Variants of a minibinder against the DNA/RNA-binding protein Alba

The target is the DNA/RNA-binding protein Alba from Caldisphaera.

Target sequence: MSENAQPNTVFIGKRPLMNYVLVAIRLFNHENAEEIKIKARGRNICKAVDMVEYLRNTYSKDIGLKSLNIFDEELLDEKGNKRNVTSIEIVITKGKNAPQF

Starting binder sequence: NRRKRQRKQVKRQKKKIRKLLKIAKKKLKKNKGDKPKAKKLRSDINLLEFLLKYLEENGEALIESGSPDADDILDFIDRLIDFIDEALKQ

The predicted pose of the binder on its target:
């Protein structure tokens, strides 16, 4: 049935950058997350990158980049036509030995 | 009006965060030997200090900008404050 229980995944949408930053901080600080997966599409890709850089600059210099994947997804537009949307998945870690940027 | 309400909200948030920081730091001193509890308290303190710094450095500018994002950000900060407040009661 439903398998959307990915507790360490942040889906970037229309909400302010700061809200996603605070979600990540809560995951690292209170949910014992060792890594966070950040997913974004199209115009939200810039926000995802901004989120990672904001965390590194203002929350912790120990934030590391574990992986970055860029790919196309086929989605349906408002009229039901197929179109490709650029998508990104960023995995970041927090820790003393986290991969460096 | 909206900006006046938002300034009251930020003022209340800062006051509450300062109160919670005092409580959390006092509890941390008392619980240094309880490693899991001490770790939890340091996490609370770190988030509270981040929030206070954010509000002190950006709160007025956020409000003055008239950004449509301001209420979402401030309301999310309220939810985080309430989460920590509840956690510290235990």
């Amino acid at each position: 049935m439903s398998e959307n229980a990915q507790p360490n995944t942040v889906f970037i949408g229309k909400r302010p950058l700061m809200n996603y930053v605070l979600v990540a901080i809560r995951l690292f600080n209170h949910e014992n997350a060792e890594e966070i997966k950040i997913k974004a599409r199209g115009r939200n890709i810039c926000k995802a990158v901004d989120m990672v850089e904001y965390l590194r600059n203002t929350y912790s210099k120990d934030i590391g980049l574990k992986s970055l994947n860029i790919f196309d997804e086929e989605l349906l537009d408002e009229k039901g036509n197929k179109r490709n949307v650029t998508s990104i998945e960023i995995v970041i870690t927090k820790g003393k030995n986290a991969p460096q940027f | 009006n909206r900006r006046k309400r938002q300034r009251k909200q930020v003022k209340r948030q800062k006051k509450k965060i300062r109160k919670l920081l005092k409580i959390a730091k006092k509890k941390l001193k008392k619980n240094k030997g309880d490693k899991p509890k001490a770790k939890k308290l340091r996490s609370d303190i770190n988030l509270l200090e981040f929030l206070l710094k954010y509000l002190e450095e950006n709160g007025e500018a956020l409000i003055e900008s008239g950004s449509p994002d301001a209420d979402d950000i401030l309301d999310f900060i309220d939810r985080l404050i309430d989460f920590i407040d509840e956690a510290l009661k235990q």

All structures and binding effects are predicted rather than measured, and may be mistaken.

Step 1. Introduced into the starting binder, F76->V is a large setback for predicted binding. F76, on binder helix 3, rests against N19, L22 and V23 of a target helix, whereas the valine variant cannot be placed reliably on the target. A short, β-branched side chain probably cannot cover this patch. The starting design remains the current lead.

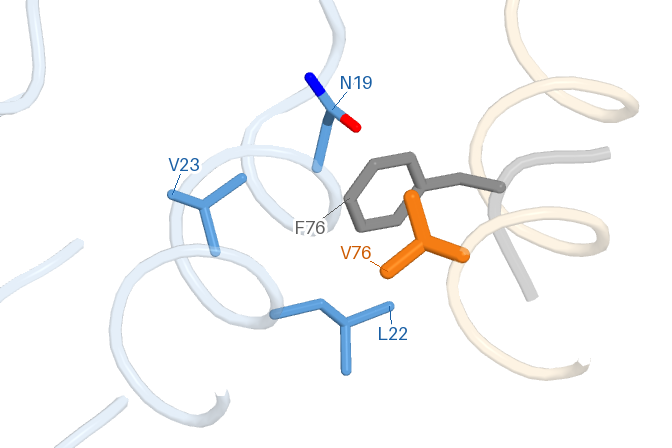
F76->V beside target N19, L22 and V23, with the old side chain in gray, the new one in orange and target residues in blue. Each close-up shows one of several predicted models, with close polar atoms joined by dashes; the text goes by what most predictions agree on, which may be fewer bonds.

Step 2. With F83->D, binding is expected to increase greatly relative to the current lead. F83, on helix 3, lies against target H30. The aspartate instead forms a salt bridge with target R26, and binder K40 comes into contact with H30. A small polar side chain appears to suit this polar, positively charged site better than a bulky aromatic ring. The mutation is carried forward.

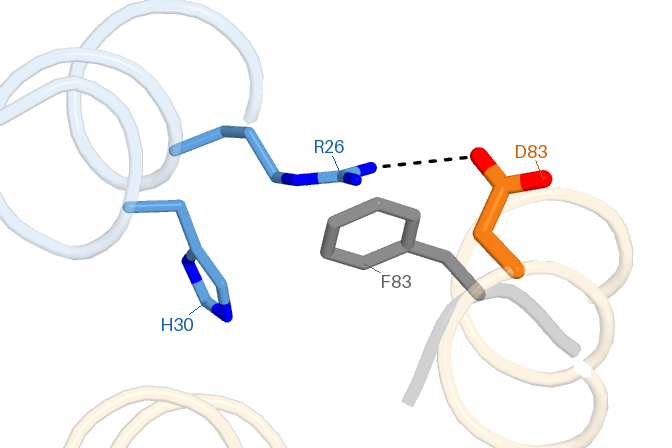
F83->D with target R26 and H30.

Step 3. The predicted affinity with I77->A trails that of the current lead by a wide margin. I77, on helix 3, only grazes target L22, and alanine makes no lasting contact. On helix 2, F50 gains target V21, but D44 and L47 lose target H30, and L51 loses L22. This suggests that the isoleucine's bulk helps hold the binder helices in position. I77 is retained.

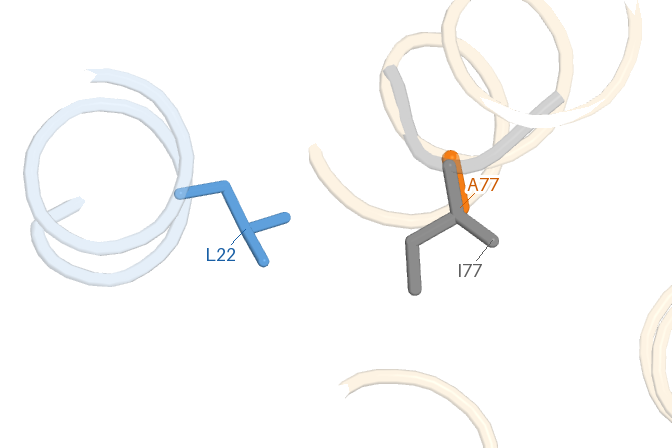
I77->A with target L22.

Step 4. The binder bearing F76->L is predicted to engage the target about as tightly as the current lead does. Leucine keeps target L22 but gives up N19 and V23. Contacts also shift on helix 2, where binder N46 and L47 gain interactions while K39, K40 and S43 lose them. Leucine, longer than valine, apparently reaches far enough to stand in for the ring. The mutation is not kept.

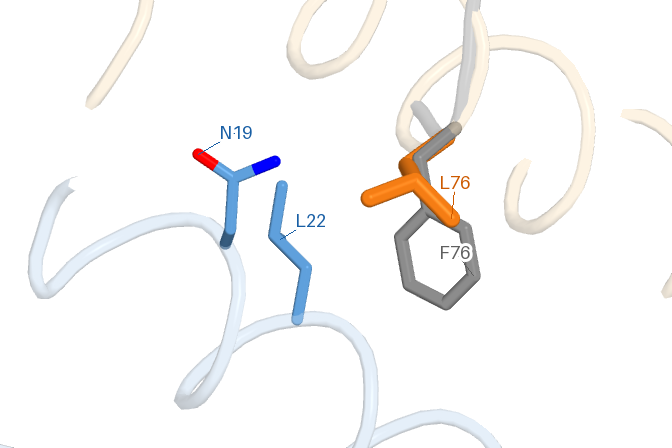
F76->L with target N19 and L22, the old binder superimposed on the new pose.

Step 5. For L47->V, the predicted outcome is a gain of affinity. L47, on helix 2, contacts target R26 and H30, whereas valine sits against target I25, N29 and Y59. Binder K40, S43 and D44 form new hydrogen bonds with N29, while earlier contacts of K39, K40 and S43 disappear. The smaller side chain may let the helix settle more closely around N29. The current lead now carries F83->D + L47->V.

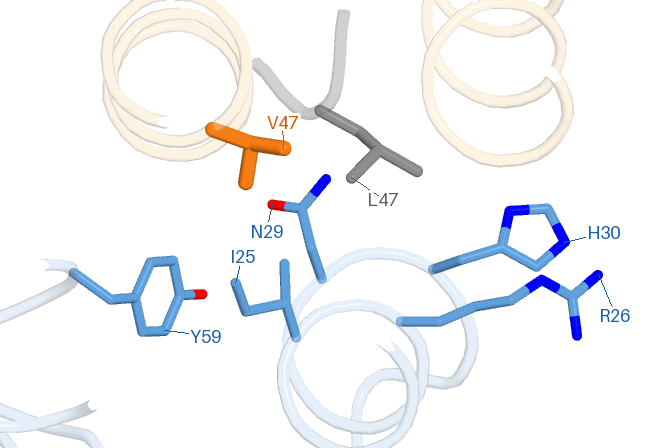
L47->V with target I25, R26, N29, H30 and Y59.

Step 6. Modelled binding after K40->I moves neither up nor down appreciably relative to the current lead. K40, on helix 2, hydrogen-bonds to the backbone of target N29, and isoleucine finds no stable partner. Binder R79 also loses contact with target R26. The lysine's hydrogen bond seems dispensable, and the lead is unchanged.

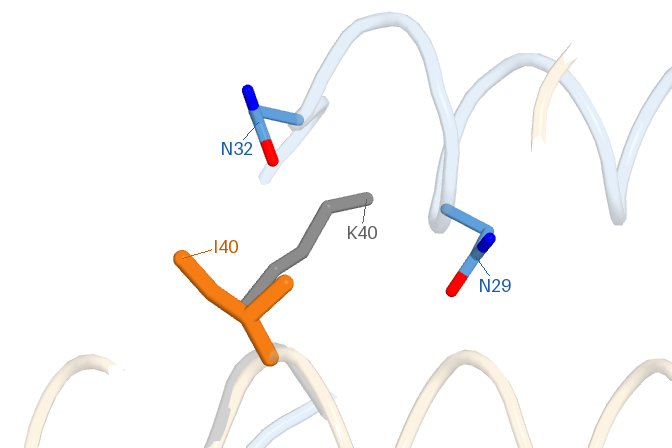
K40->I with target N29 and N32.

Step 7. Introduced into the current lead, K40->R is a neutral change for predicted binding. Arginine preserves the positive charge, yet loses the bond to the backbone of target N29 and makes no persistent contact in its place. Since hydrophobic and charged replacements fare alike, this position probably contributes little. K40 stays.

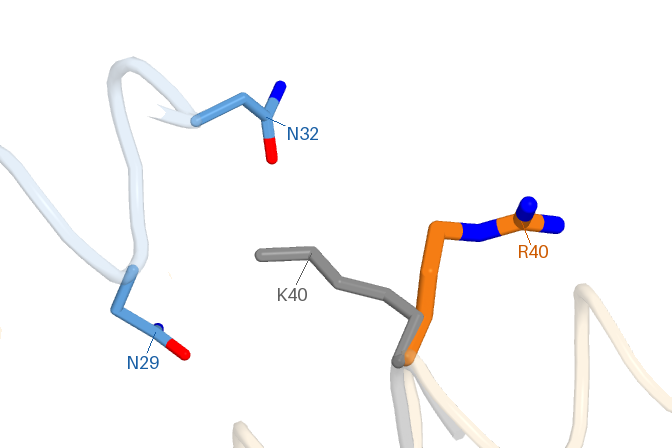
K40->R with target N29 and N32.

Step 8. When F76->L is made again, now alongside V47, binding is expected to stay level with the current lead. Here the phenylalanine touches target L22, V23 and R26. Leucine touches target N19 and L22, and binder L80 picks up target I25. Hydrophobic cover of L22 is common to both and may be what matters. F76 is retained.

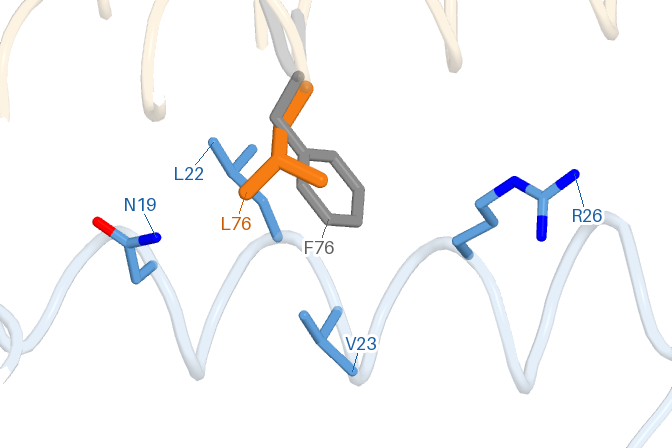
F76->L with target N19, L22, V23 and R26.

Step 9. The computed affinity with D72->N roughly equals that of the current lead. D72, on helix 3, just brushes target N19, and asparagine makes similarly faint contact with target R15. The negative charge appears unimportant at this peripheral position, and the mutation is not adopted.

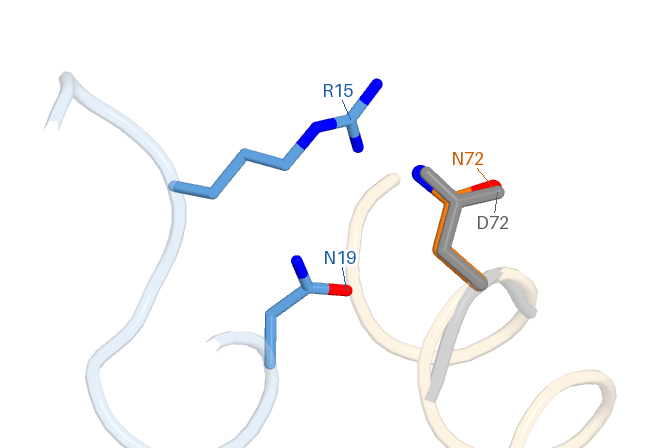
D72->N with target R15 and N19.

Step 10. The binder bearing D83->T is modelled to hold the target about as tightly as the current lead does. Threonine keeps the aspartate's present contact with target H30 but loses the salt bridge to target R26. Binder R79 also withdraws from R26, which may compensate by easing repulsion. The gain in step 2 may therefore owe as much to replacing the phenylalanine as to adding a charge. D83 stays.

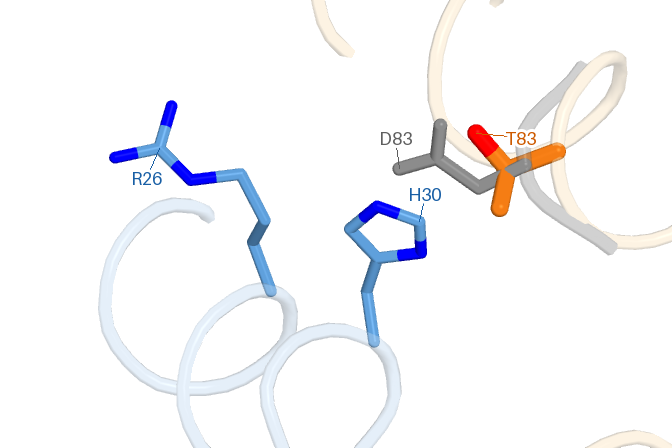
D83->T with target R26 and H30.

Step 11. For R79->E, the prediction is essentially no change in affinity. R79, on helix 3, lies against target R26, bringing like charges together, and glutamate turns this into a salt bridge. The contacts do not explain why the more favorable pairing brings no benefit. The mutation is not carried forward.

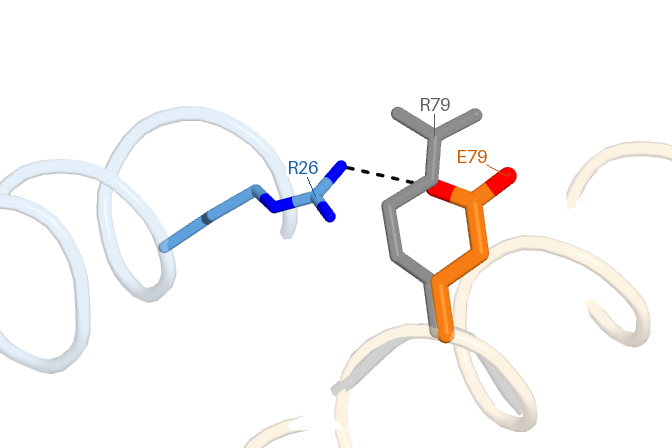
R79->E with target R26.

Step 12. Predicted binding after S43->Y moves downward relative to the current lead. S43, on helix 2, hydrogen-bonds to target N29, whereas tyrosine only skims target N29 and K94. Binder K40 also loses its bond to the N29 backbone. The ring is probably too large for this close polar contact, and serine is retained.

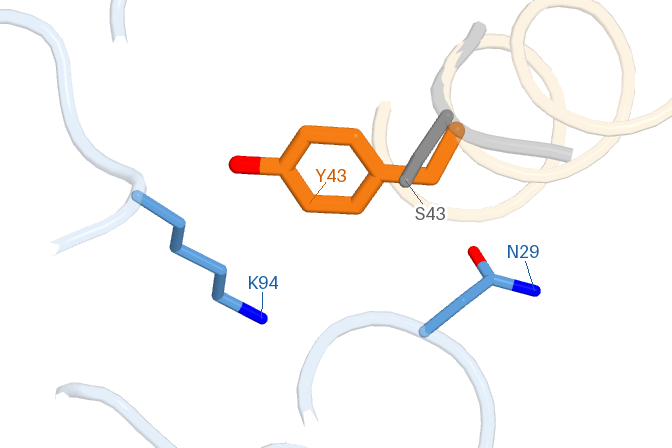
S43->Y with target N29 and K94.

Step 13. In this binder, D44->N is predicted to be neutral for binding. At this helix 2 position, both aspartate and asparagine hydrogen-bond to target N29, so the interaction does not seem to require a negative charge. The current lead is unchanged.

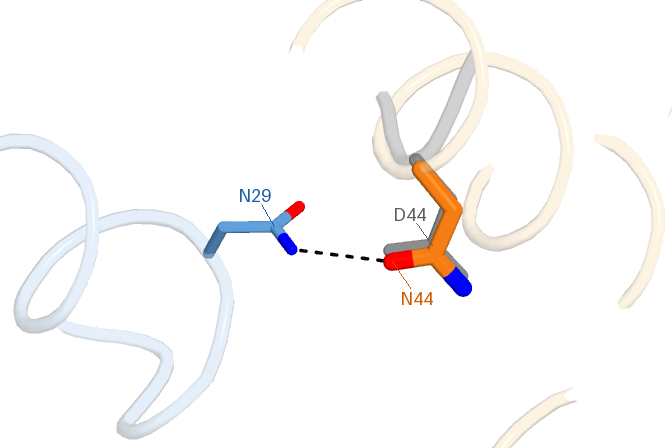
D44->N with target N29.

Step 14. With D72->Q, binding is expected to remain on a par with the current lead. The longer glutamine trades a marginal contact with target N19 for packing against target R15, and the charge of binder R79 no longer sits close to target R26. As with asparagine, changes at this edge appear to count for little. D72 stays.

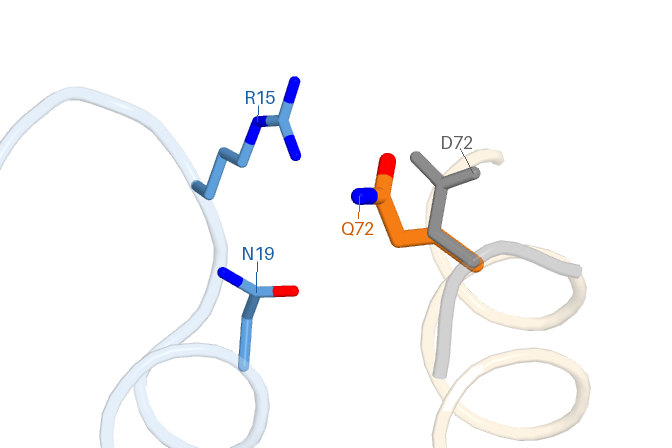
D72->Q with target R15 and N19.

Step 15. The modelled affinity with F50->Y falls short of that of the current lead. F50, on helix 2, nestles among target I25, Y54, T58 and Y59. Tyrosine exchanges target Y54 for M18, and binder N46 loses its hydrogen bond to the backbone of target Y59. The added hydroxyl likely fits this largely hydrophobic site poorly and displaces the ring. F50 is retained.

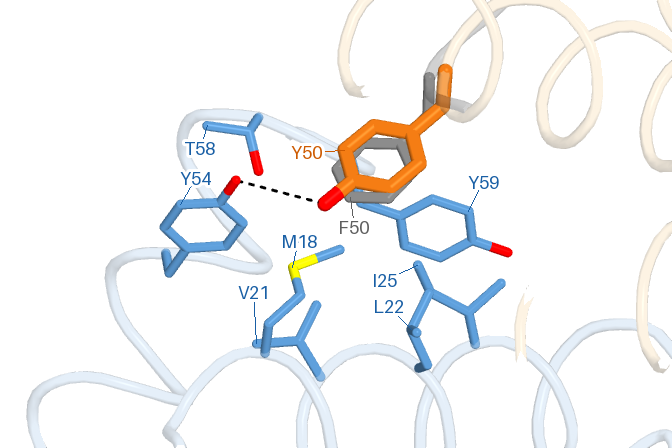
F50->Y with target M18, I25, Y54, T58 and Y59.

Step 16. The binder bearing D44->H is expected to engage the target about as tightly as the current lead does. Histidine maintains the hydrogen bond to target N29, while binder K40 gains one to target N32 and binder N46 leans on target Y59. Position 44 seems to accept varied hydrogen-bonding side chains. The mutation is not kept.

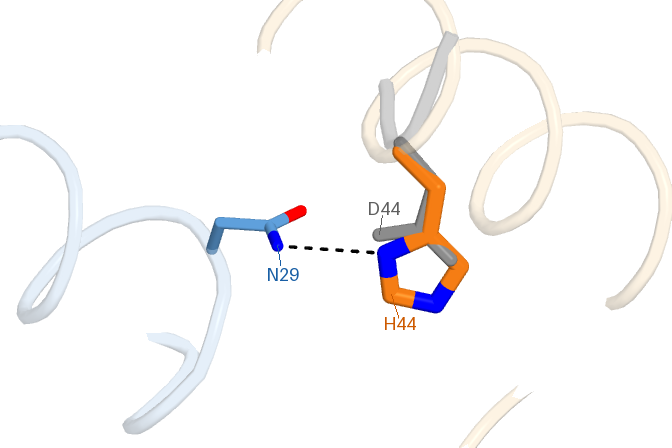
D44->H with target N29.

Step 17. For I73->Q, the computed outcome is no appreciable change in affinity. I73, on helix 3, contacts target P16 and M18. Glutamine lies against target M18 and L22 and hydrogen-bonds to N19, which may offset the loss of P16. The current lead keeps I73.

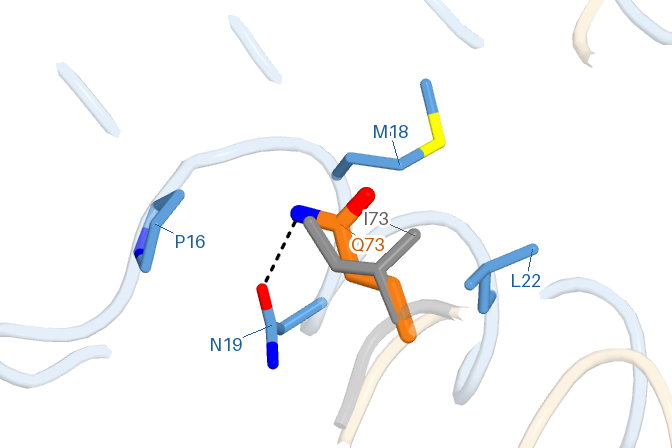
I73->Q with target P16, M18, N19 and L22.

The best design in the series carries L47->V + F83->D. It has a confidently modelled interface and is predicted to bind far better than the starting design.

Final binder sequence: NRRKRQRKQVKRQKKKIRKLLKIAKKKLKKNKGDKPKAKKLRSDINVLEFLLKYLEENGEALIESGSPDADDILDFIDRLIDDIDEALKQ

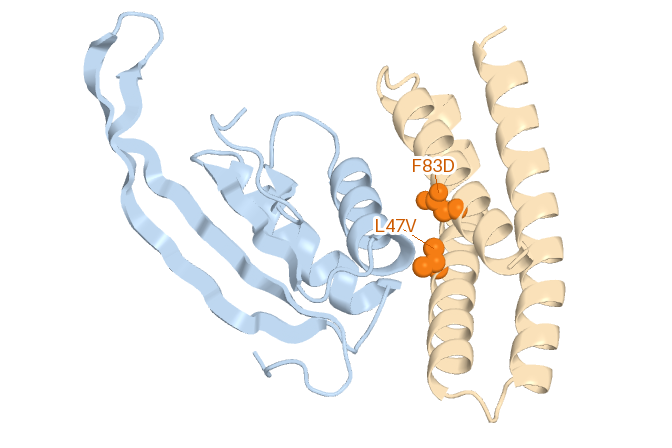
The final complex, with the target in pale blue, the binder in pale orange and the side chains of L47->V + F83->D as orange spheres.

The predictions favor a binder whose helices 2 and 3 cover the target's hydrophobic patch around L22, I25 and Y59 and meet neighboring R26, N29 and H30 with polar groups. On binder helix 2, they prefer compact valine to leucine at 47, phenylalanine to tyrosine at 50, and a small hydrogen-bonding residue at 43. Aspartate, asparagine and histidine at 44 all serve as partners for target N29. On helix 3, they favor a large hydrophobic residue at 76, either phenylalanine or leucine, the bulk of isoleucine at 77, and a small polar residue such as aspartate or threonine at 83.

Binder positions 40, 72, 73 and 79 tolerate the mutations tried, and an added salt bridge or hydrogen bond does not by itself raise predicted affinity. The predictions argue most strongly against valine at 76, alanine at 77 and phenylalanine at 83, and also against tyrosine at 43 or 50.